An arginine projected from a helix at the centre of this site, offering a positive charge for pairing and a long stem for packing. It belonged to the target, a Cro/CI family transcriptional regulator from Hyphomicrobiales, and the binder was an antibody Fv with a heavy chain (HC) and a light chain (LC). All structures and outcomes here were computed, and none was measured.

Target: MLIMNTIKDLFEDLGGTGAVARIISVKHSAASEMRRRGSIPVKYWPAIIAEASARELSVDSDTLVAMHVSNAETAA

Starting binder: VH: EVQLVESGGGVVQPGRSLRLSCAASEFTFGLLGMHWVRQAPGKGLEWVALINYFGDQKYYADSVKGRFTISRDNSKNTLYLQMNSLRAEDTAVYYCARQTVLRSRSYLFEDVWGQGTTVTVSS VL: EIVMTQSPAFMSATPGDKVNISCKASQDIKIYVNWYQQKPGEAAIFIIQEASRLAPGISPRFSGSGYGTDFTLTINNIESEDAAYYFCLQDNDFPQTFGGGTKVEIK

A model of the two together, with the target as the first chain:
């Protein structure tokens, strides 16, 4: 899966909510809330970007910003 | 292939301190969290501590909180465990481990633990 | 902290048996339990993630199930090389916690 439009899509491509919790070292309820809100605090972005790169996914700060904007439109 | 090598174990008296190190032998830790896990002789596994990449999130088992400090130096690819006020019950083999992440796209799975370093706390 | 109660502490099996190892959590942890195998003198190896996801390279004779508080590792058609200690680990919450372990011997 190389095309991602939302934070939920990103979670699926990284292997689900449990995988994201492990990538950024938070408890699962925190990762679940980030997925639900479509918002990942910026301090976790470097770990997300590095893991996405290791999985050959195209994710950088610009794409993360776009996903946050896209998710807000969908959620609203 | 990632290899983790622990060092710093030894025999010490109760109340003394030791500092354990864990170094990657072939490449960087990456941006993943790192753990310490221990196993007392003839006993089960006990999770000890975890530190995230930036070192601003640290988590400890209740049995070591206040006595042990986890830290990392990313420029040296080294994880540390400072163990103060050691007790007999801290006697164990200490393993370092990189946070396990299942990578579904390529079925790659990296469960990386070191071989362990032995700490013995006795009079 | 979440307590993981593992049973039995010890079992003996005959090759070909189906064995079940139980792990019960003191709180709802949904699916966030992992299983490890440890042979004497070795570091543990990962076999199941998130209750039921088999790790790559692990025999499909191993399977996991459960949700909430009750979890089971199943070994179908057990073989002599499966003799080991088995541990569950919850990583739902910090501190992470292991079960007490189950020693499996093969006759």
């Amino acid at each position: 899966m190389l095309i991602m439009n939302t934070i939920k899509d990103l979670f699926e491509d990284l292997g689900g909510t449990g995988a994201v919790a492990r990538i950024i070292s938070v408890k699962h309820s925190a990762a679940s809330e980030m997925r639900r809100r479509g918002s990942i605090p910026v301090k976790y972005w470097p770990a997300i970007i590095a893991e996405a790169s290791a999985r050959e996914l195209s994710v950088d700060s610009d794409t993360l910003v776009a996903m946050h904007v896209s998710n807000a439109e969908t959620a609203a | 292939e990632v290899q983790l090598v622990e060092s710093g174990g030894g025999v010490v008296q109760p109340g003394r301190s030791l500092r354990l190190s864990c170094a990657a032998s072939e490449f960087t830790f990456g941006l993943l969290g790192m753990h310490w896990v221990r196993q007392a002789p003839g006993k089960g596994l006990e999770w000890v501590a975890l530190i995230n990449y930036f070192g601003d999130q640290k988590y400890y088992a209740d049995s070591v909180k206040g006595r042990f400090t986890i830290s990392r130096d990313n420029s040296k690819n080294t994880l540390y465990l400072q163990m103060n006020s050691l007790r007999a019950e801290d006697t164990a083999v200490y393993y370092c481990a990189r946070q396990t992440v299942l990578r579904s796209r390529s079925y790659l799975f990296e469960d990386v633990w070191g071989q362990g370093t032995t700490v013995t706390v006795s009079s | 902290e979440i307590v993981m109660t593992q049973s039995p502490a010890f079992m003996s099996a005959t090759p070909g048996d189906k064995v079940n190892i139980s792990c019960k959590a003191s709180q709802d942890i949904k699916i966030y339990v992992n299983w490890y195998q440890q042979k004497p003198g070795e570091a543990a190896i990962f076999i199941i993630q998130e209750a039921s996801r088999l790790a790559p390279g692990i025999s499909p004779r191993f399977s996991g199930s459960g949700y909430g508080t009750d979890f089971t590792l199943t070994i179908n058609n057990i073989e002599s090389e499966d003799a080991a200690y088995y541990f569950c680990l919850q990583d739902n919450d910090f501190p992470q916690t292991f079960g007490g372990g189950t020693k499996v011997e093969i006759k």

Residues are numbered sequentially along each chain, without an antibody numbering scheme. That arginine, target R22, formed salt bridges with LC E50 and D91 and lay against LC Q49 and HC Q99. LC CDR3 followed the target from S25 to H28, while the HC loops reached across to target K43, P46, A47, E51 and R55. Each candidate was built on the best design so far, called the reference, which was initially the starting binder.

## Candidate 1: HC L102T + LC Y32R

HC L102, in CDR3, made a backbone hydrogen bond to target R55, and LC Y32, in CDR1, rested on target G18 and H28. Benchmarked against the reference, the variant ranked far lower for predicted binding. No reliable pose emerged. Exchanging a ring for a positive charge near target R22 may have been costly, though the threonine could also have contributed.

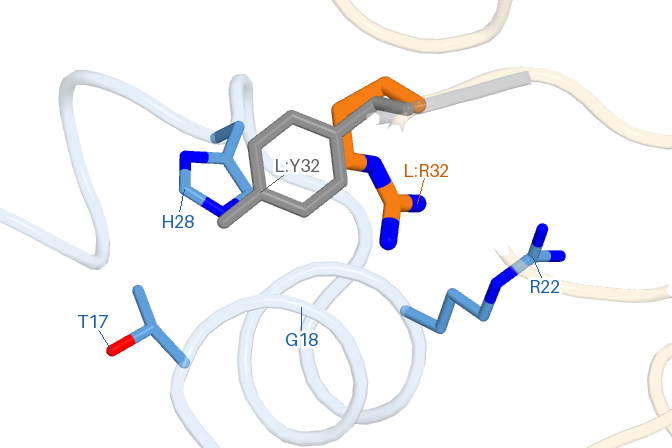
LC Y32R near target G18, R22 and H28, with the old side chain gray, the new one orange and target residues blue. Throughout, dashed lines are the polar contacts of just the one model drawn; the description keeps to bonds found in a majority of the models.

## Candidate 2: HC L50W + LC Y32K

HC L50, in CDR2, only grazed target S25, while LC Y32 lay against target G18 and H28. The computed call was far worse, and the binder could not be placed with confidence. Lysine repeated the exchange of ring for charge, but the bulky tryptophan was an equally plausible cause.

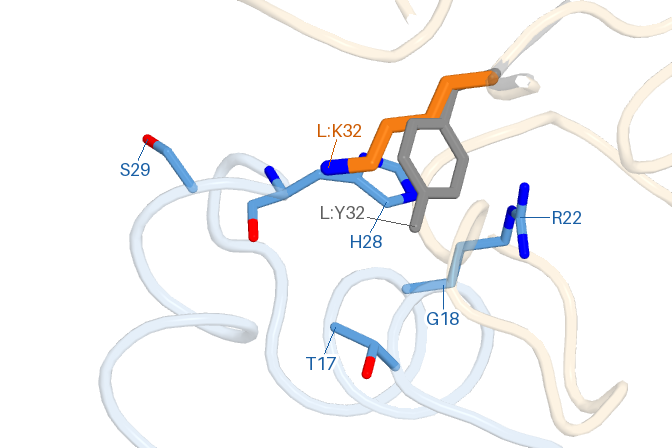
LC Y32K, overlaid on the earlier pose, near target G18, R22 and H28.

## Candidate 3: HC L50Y

This mutation changed only the leucine that brushed target S25. With it applied, predicted binding fell sharply, and the pose became uncertain. So marginal a contact hardly explained the loss, suggesting that leucine's shape helped to support the surrounding binder loops.

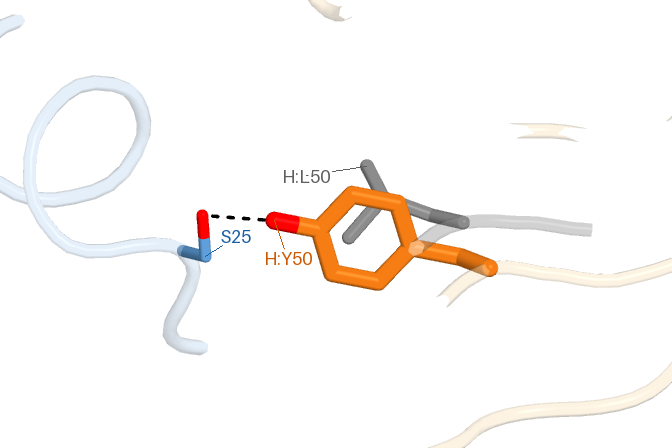
HC L50Y beside target S25.

## Candidate 4: HC Y59R + R103L

HC Y59, in CDR2, hydrogen-bonded to the backbone of target S25. HC R103, in CDR3, formed a salt bridge with target E51 and leaned on A54 and R55. Set against the reference, the pair ranked lower for predicted binding. It yielded no trustworthy pose. The tyrosine hydroxyl and the arginine charge had gone together, so their costs could not be separated.

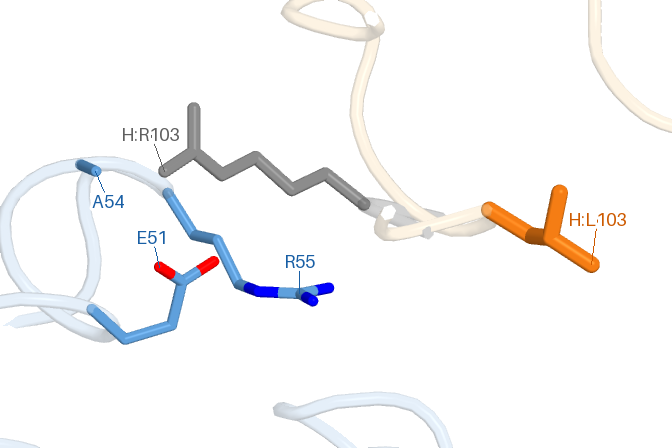
HC R103L, overlaid on the earlier pose, near target E51, A54 and R55.

## Candidate 5: LC N92T + F94T

In CDR3, LC N92 shared a main-chain hydrogen bond with target H28, and LC F94 covered target S25, V26 and K27. The prediction came out far worse, with no dependable placement. Threonine offered much less surface than phenylalanine, and its branching may also have strained the backbone at LC 92.

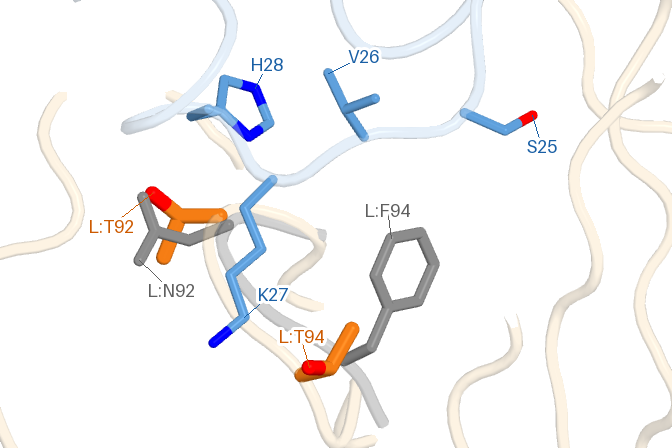
LC N92T + F94T along target S25, V26, K27 and H28.

## Candidate 6: HC F109D

HC F109, in CDR3, had no persistent contact with the target. Once it was replaced, predicted binding rose greatly, and this candidate became the reference. The aspartate made no lasting contact either, so the effect was presumably indirect. It may have changed how the loop sat, or improved the charge balance of a binder facing several basic target residues.

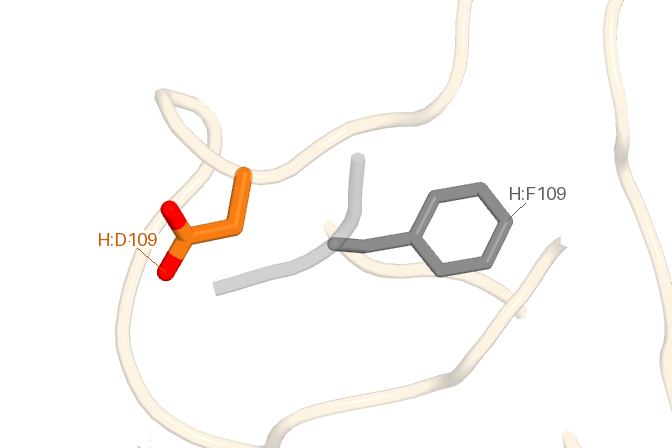
HC F109D, with the old binder overlaid on the new pose and no target residue close enough to draw.

## Candidate 7: HC L50F + T100D

HC L50 lightly touched target S25, and HC T100, in CDR3, lightly touched target R22. Compared with the reference, the variant ranked far lower for modelled binding. Phenylalanine packed against S25 and HC Q99 gained a hydrogen bond to the R22 backbone, but the aspartate formed no salt bridge. HC L31 lost target P46 and A47, and HC D56 lost its salt bridge to target K43, suggesting that a local gain had displaced another part of the interface.

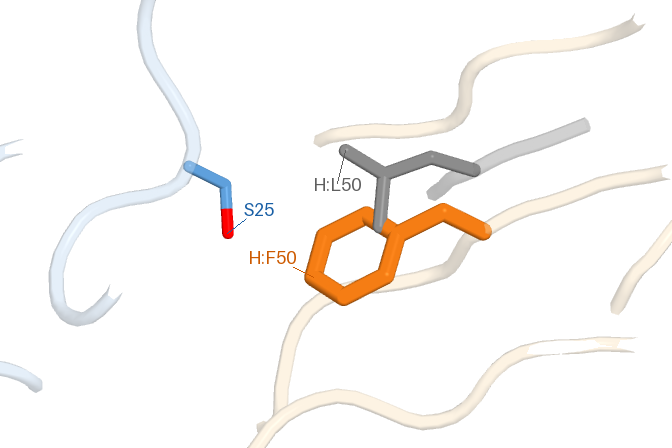
HC L50F beside target S25.

## Candidate 8: HC D111T + LC N92D

HC D111, in CDR3, made no regular target contact, while LC N92 bonded backbone to backbone with target H28. The computed verdict was better, and both mutations entered the reference. LC D92 kept that bond, and neighbouring LC D93 now packed on target K27, while HC T111 stayed clear of the target. Aspartate preserved asparagine's shape and may have suited the nearby lysine, although neither mutation was tested alone.

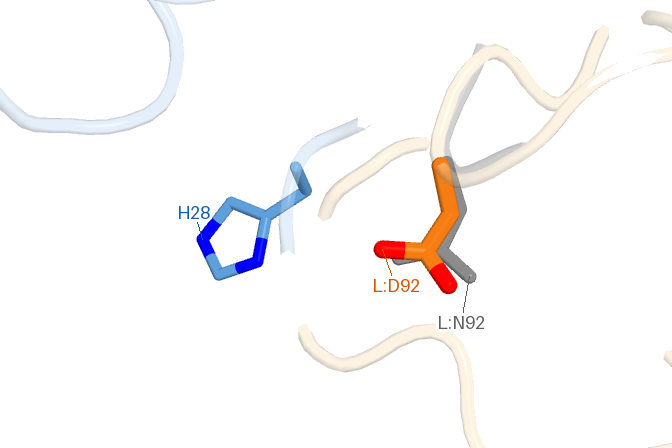
LC N92D beside target H28.

## Candidate 9: HC G33L + R105Y

HC G33, in CDR1, just reached target S25, and HC R105, in CDR3, formed a salt bridge with target E56. With both mutations, expected binding dropped steeply. No convincing pose was found. Leucine may have crowded a space that glycine left open, but the loss of the arginine could also have mattered.

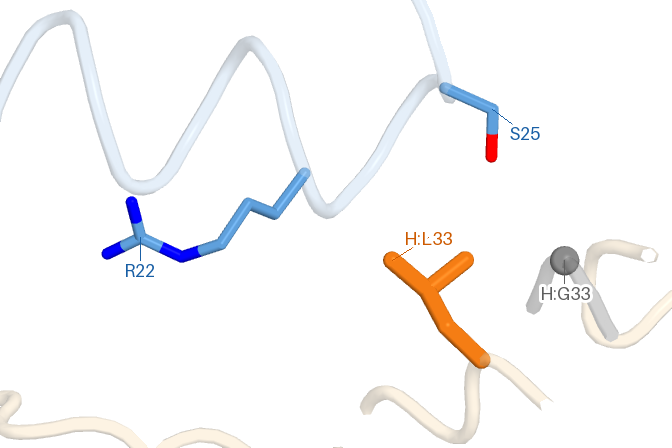
HC G33L near target R22 and S25.

## Candidate 10: HC L32I + Q99N

HC L32, in CDR1, skimmed target I23 and E51, and HC Q99, in CDR3, packed against target R22. Benchmarked against the reference, this candidate ranked far lower for predicted binding. Isoleucine had no stable contact, and the shorter asparagine hydrogen-bonded to the R22 backbone in place of packing. LC D91 gained a backbone hydrogen bond to target H28, while LC Y32 lost its own bond to H28. The new bonds apparently did not make up for the altered fit.

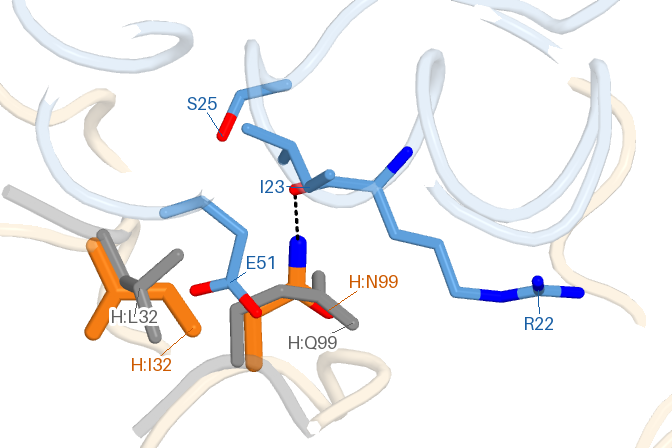
HC Q99N + L32I near target R22, I23, S25 and E51.

## Candidate 11: HC G33Q + Y107F

HC G33 was barely in contact with target S25, and HC Y107, in CDR3, hydrogen-bonded to target E56. The predicted call was worse. Phenylalanine, lacking the hydroxyl, settled on target D13, L14, G15 and R55, while glutamine grazed R22 and S25. HC Q57 gained contacts with S25, and HC R103 with target A54. However, HC Q99, LC Q49 and LC E50 all stopped packing on R22, which probably outweighed those gains.

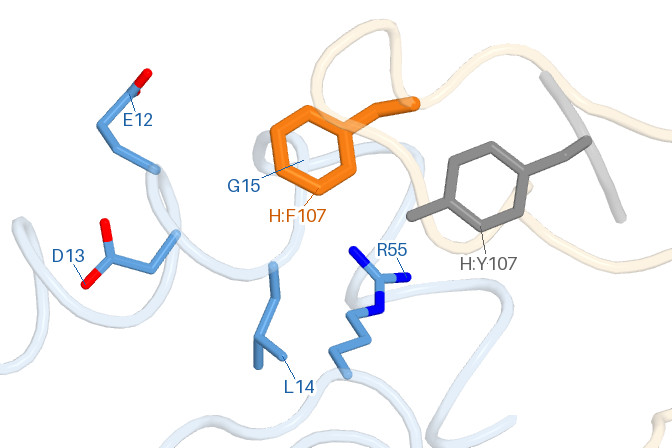
HC Y107F, with the old binder overlaid on the new pose, near target D13, L14, G15 and R55.

## Candidate 12: HC R103I + LC K30I

HC R103 paired with target E51 but also pressed against the like charge of target R55. LC K30, in CDR1, had no consistent contact. When both became isoleucine, predicted binding went up, and the pair was carried forward.

HC I103 made no steady contact, and LC I30 brushed target H28. HC V101 gained packing on target A19 and a backbone hydrogen bond to R22, and HC Q57 bonded to the S25 backbone. Shedding positive charge may have eased repulsion, though the credit could not be divided. The salt bridge was evidently dispensable here, which cast some suspicion on HC Y59R in candidate 4.

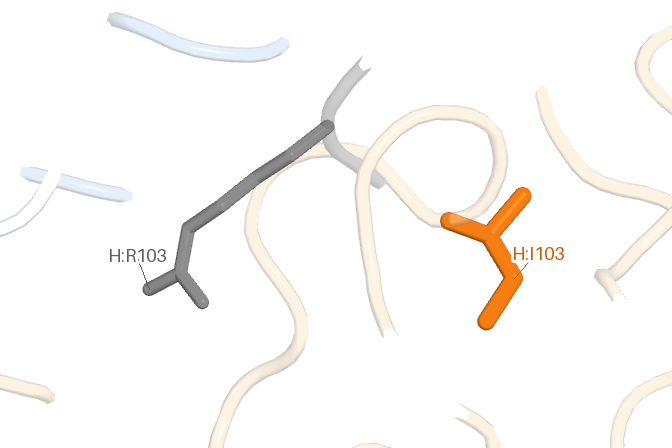
HC R103I, with the old binder overlaid on the new pose and no target residue near enough to draw.

## Candidate 13: HC R105S + LC F94Y

In the updated reference, HC R105 sat near the like charge of target R55, and LC F94 rested on target V26. Against that reference, the variant ranked about equally for predicted binding and was not adopted. Serine made no lasting contact, while tyrosine kept the packing on V26. Removing a repulsive pairing brought no evident benefit in this combination.

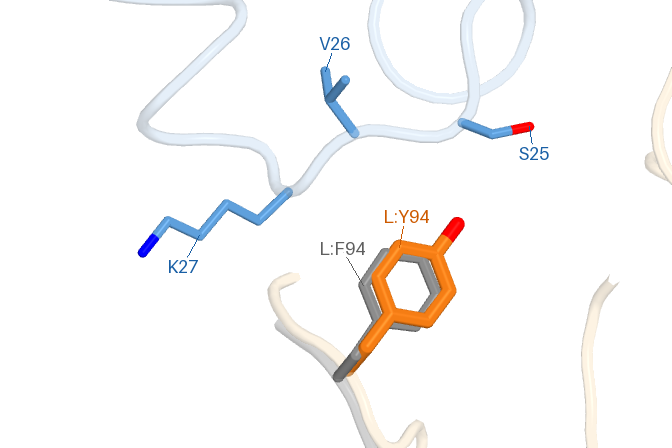
LC F94Y beside target S25, V26 and K27.

## Candidate 14: HC V101I + LC F94Y

HC V101, in CDR3, packed on target A19 and I23 and made a backbone hydrogen bond to R22, while LC F94 lay on target V26. The computed call was no appreciable difference, so the reference stood. Isoleucine kept valine's contacts and added packing on R22, and tyrosine again covered V26. Both positions seemed to tolerate a slightly larger side chain of similar character.

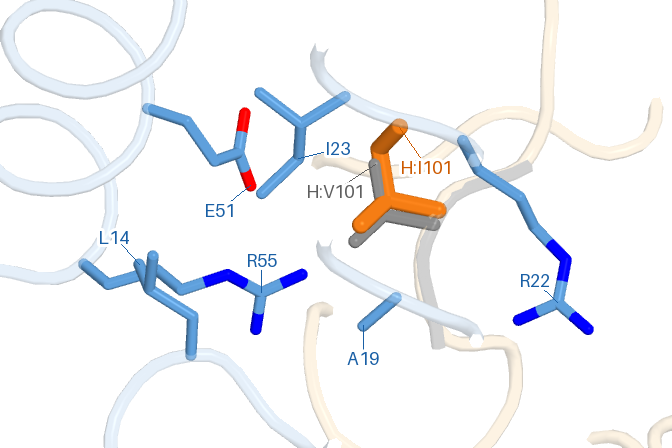
HC V101I among target A19, R22 and I23.

## Candidate 15: HC L50P + LC F94E

HC L50 sat at the edge of target S25, and LC F94 packed against target V26. With these mutations, modelled binding went far down, and no pose was well supported. Proline may have distorted the strand leading into HC CDR2, and glutamate was a poor chemical match for valine. Either could have been enough.

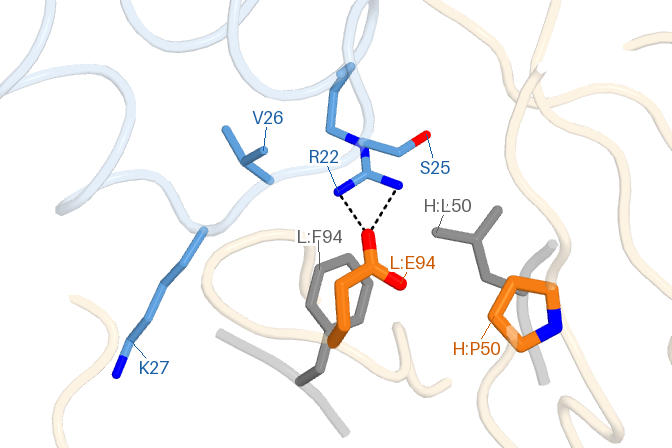
LC F94E + HC L50P near target R22, S25, V26 and K27.

## Candidate 16: HC T100D + R105N

HC T100 grazed target R22, and HC R105 lay close to target R55. Relative to the reference, the pair ranked far lower for predicted binding. Aspartate still only grazed R22, asparagine brushed target A54 and R55, and HC I103 gained packing on R55. HC V101 lost its backbone bond to R22. Since serine had been tolerated at HC 105, T100D was the likelier cause, perhaps by disturbing the adjoining backbone.

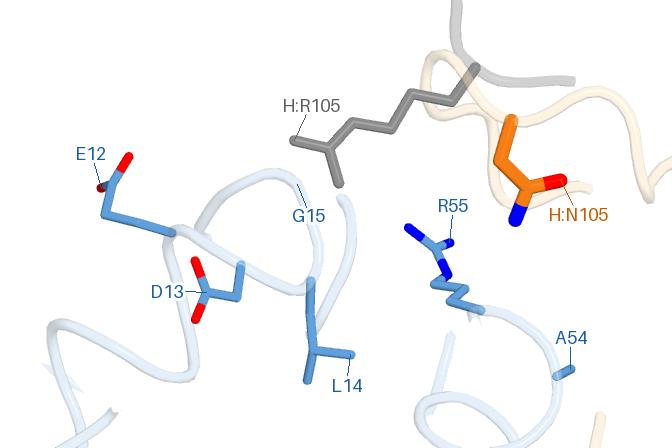
HC R105N near target A54 and R55.

## Candidate 17: HC Q57L

HC Q57, in CDR2, hydrogen-bonded to the backbone of target S25. The prediction was essentially unchanged, and glutamine was retained. Leucine packed on S25 instead, suggesting that nonpolar contact could stand in for this particular bond.

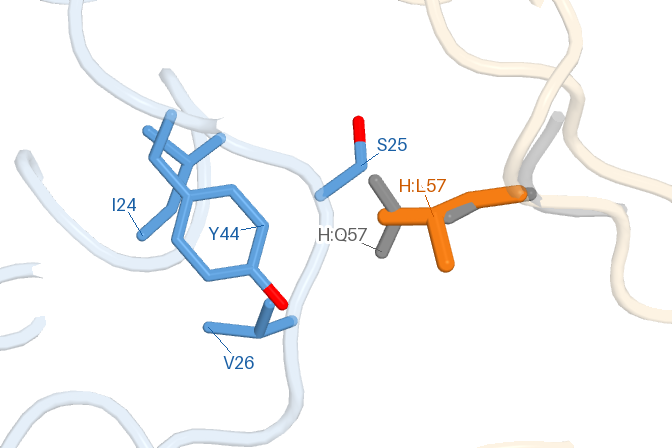
HC Q57L near target I24, S25, V26 and Y44.

## Candidate 18: LC Y32T + D93W

LC Y32 packed on target G18 and H28 and hydrogen-bonded to H28, while LC D93, in CDR3, lay against target K27. Once both were mutated, predicted binding fell heavily, leaving no credible pose. Threonine lacked the ring's reach, and tryptophan put bulk in place of an acid beside a lysine. Every replacement of LC Y32 had fared badly, though always alongside another mutation.

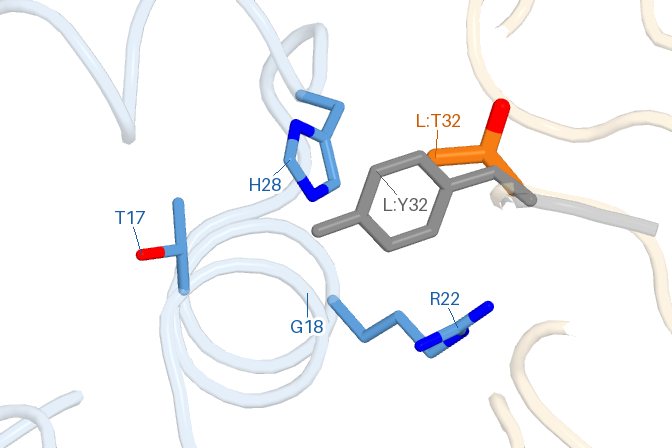
LC Y32T near target T17, G18, R22 and H28.

## The resulting design

The best design was candidate 12, carrying HC R103I + F109D + D111T and LC K30I + N92D. It ranked far above the starting binder for predicted binding, with a confidently modelled interface.

Final binder: VH: EVQLVESGGGVVQPGRSLRLSCAASEFTFGLLGMHWVRQAPGKGLEWVALINYFGDQKYYADSVKGRFTISRDNSKNTLYLQMNSLRAEDTAVYYCARQTVLISRSYLDETVWGQGTTVTVSS VL: EIVMTQSPAFMSATPGDKVNISCKASQDIIIYVNWYQQKPGEAAIFIIQEASRLAPGISPRFSGSGYGTDFTLTINNIESEDAAYYFCLQDDDFPQTFGGGTKVEIK

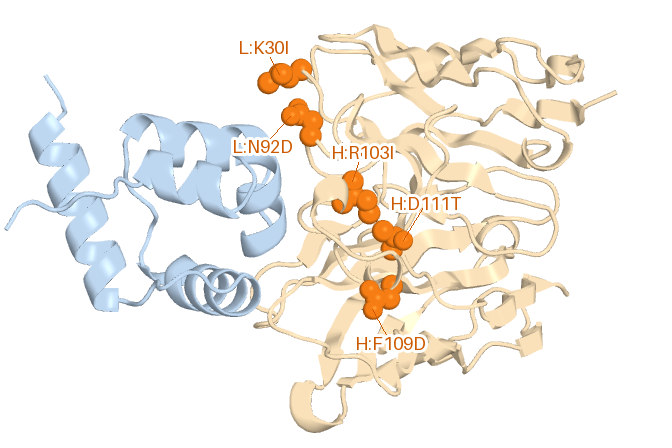
The whole final complex, with the target pale blue, the binder pale orange and the side chains that differ from the start shown as orange spheres.

The predictions favored enclosing target R22 with acids at LC E50 and D91, glutamines at LC Q49 and HC Q99, and a branched nonpolar residue, valine or isoleucine, at HC 101. Along the adjoining stretch of the target, they favored tyrosine at LC 32 against G18 and H28, a backbone bond from LC D92 to H28, LC D93 beside K27, and phenylalanine or tyrosine at LC 94 over V26. Target S25 took a backbone hydrogen bond from HC Y59 and accepted glutamine or leucine at HC 57. HC L31 and F54 supplied nonpolar cover for target P46, A47 and A50.

Away from these contacts, the clearest predicted gain came from aspartate at HC 109, and each accepted step made the binder's net charge more negative or left it unchanged. Acid was not welcome everywhere, however, as candidates with aspartate at HC 100 or glutamate at LC 94 ranked far lower. The predictions also argued against replacing HC L50 or LC Y32, enlarging HC G33, and giving up packing on target R22 for contacts elsewhere, although most of that evidence came from paired mutations.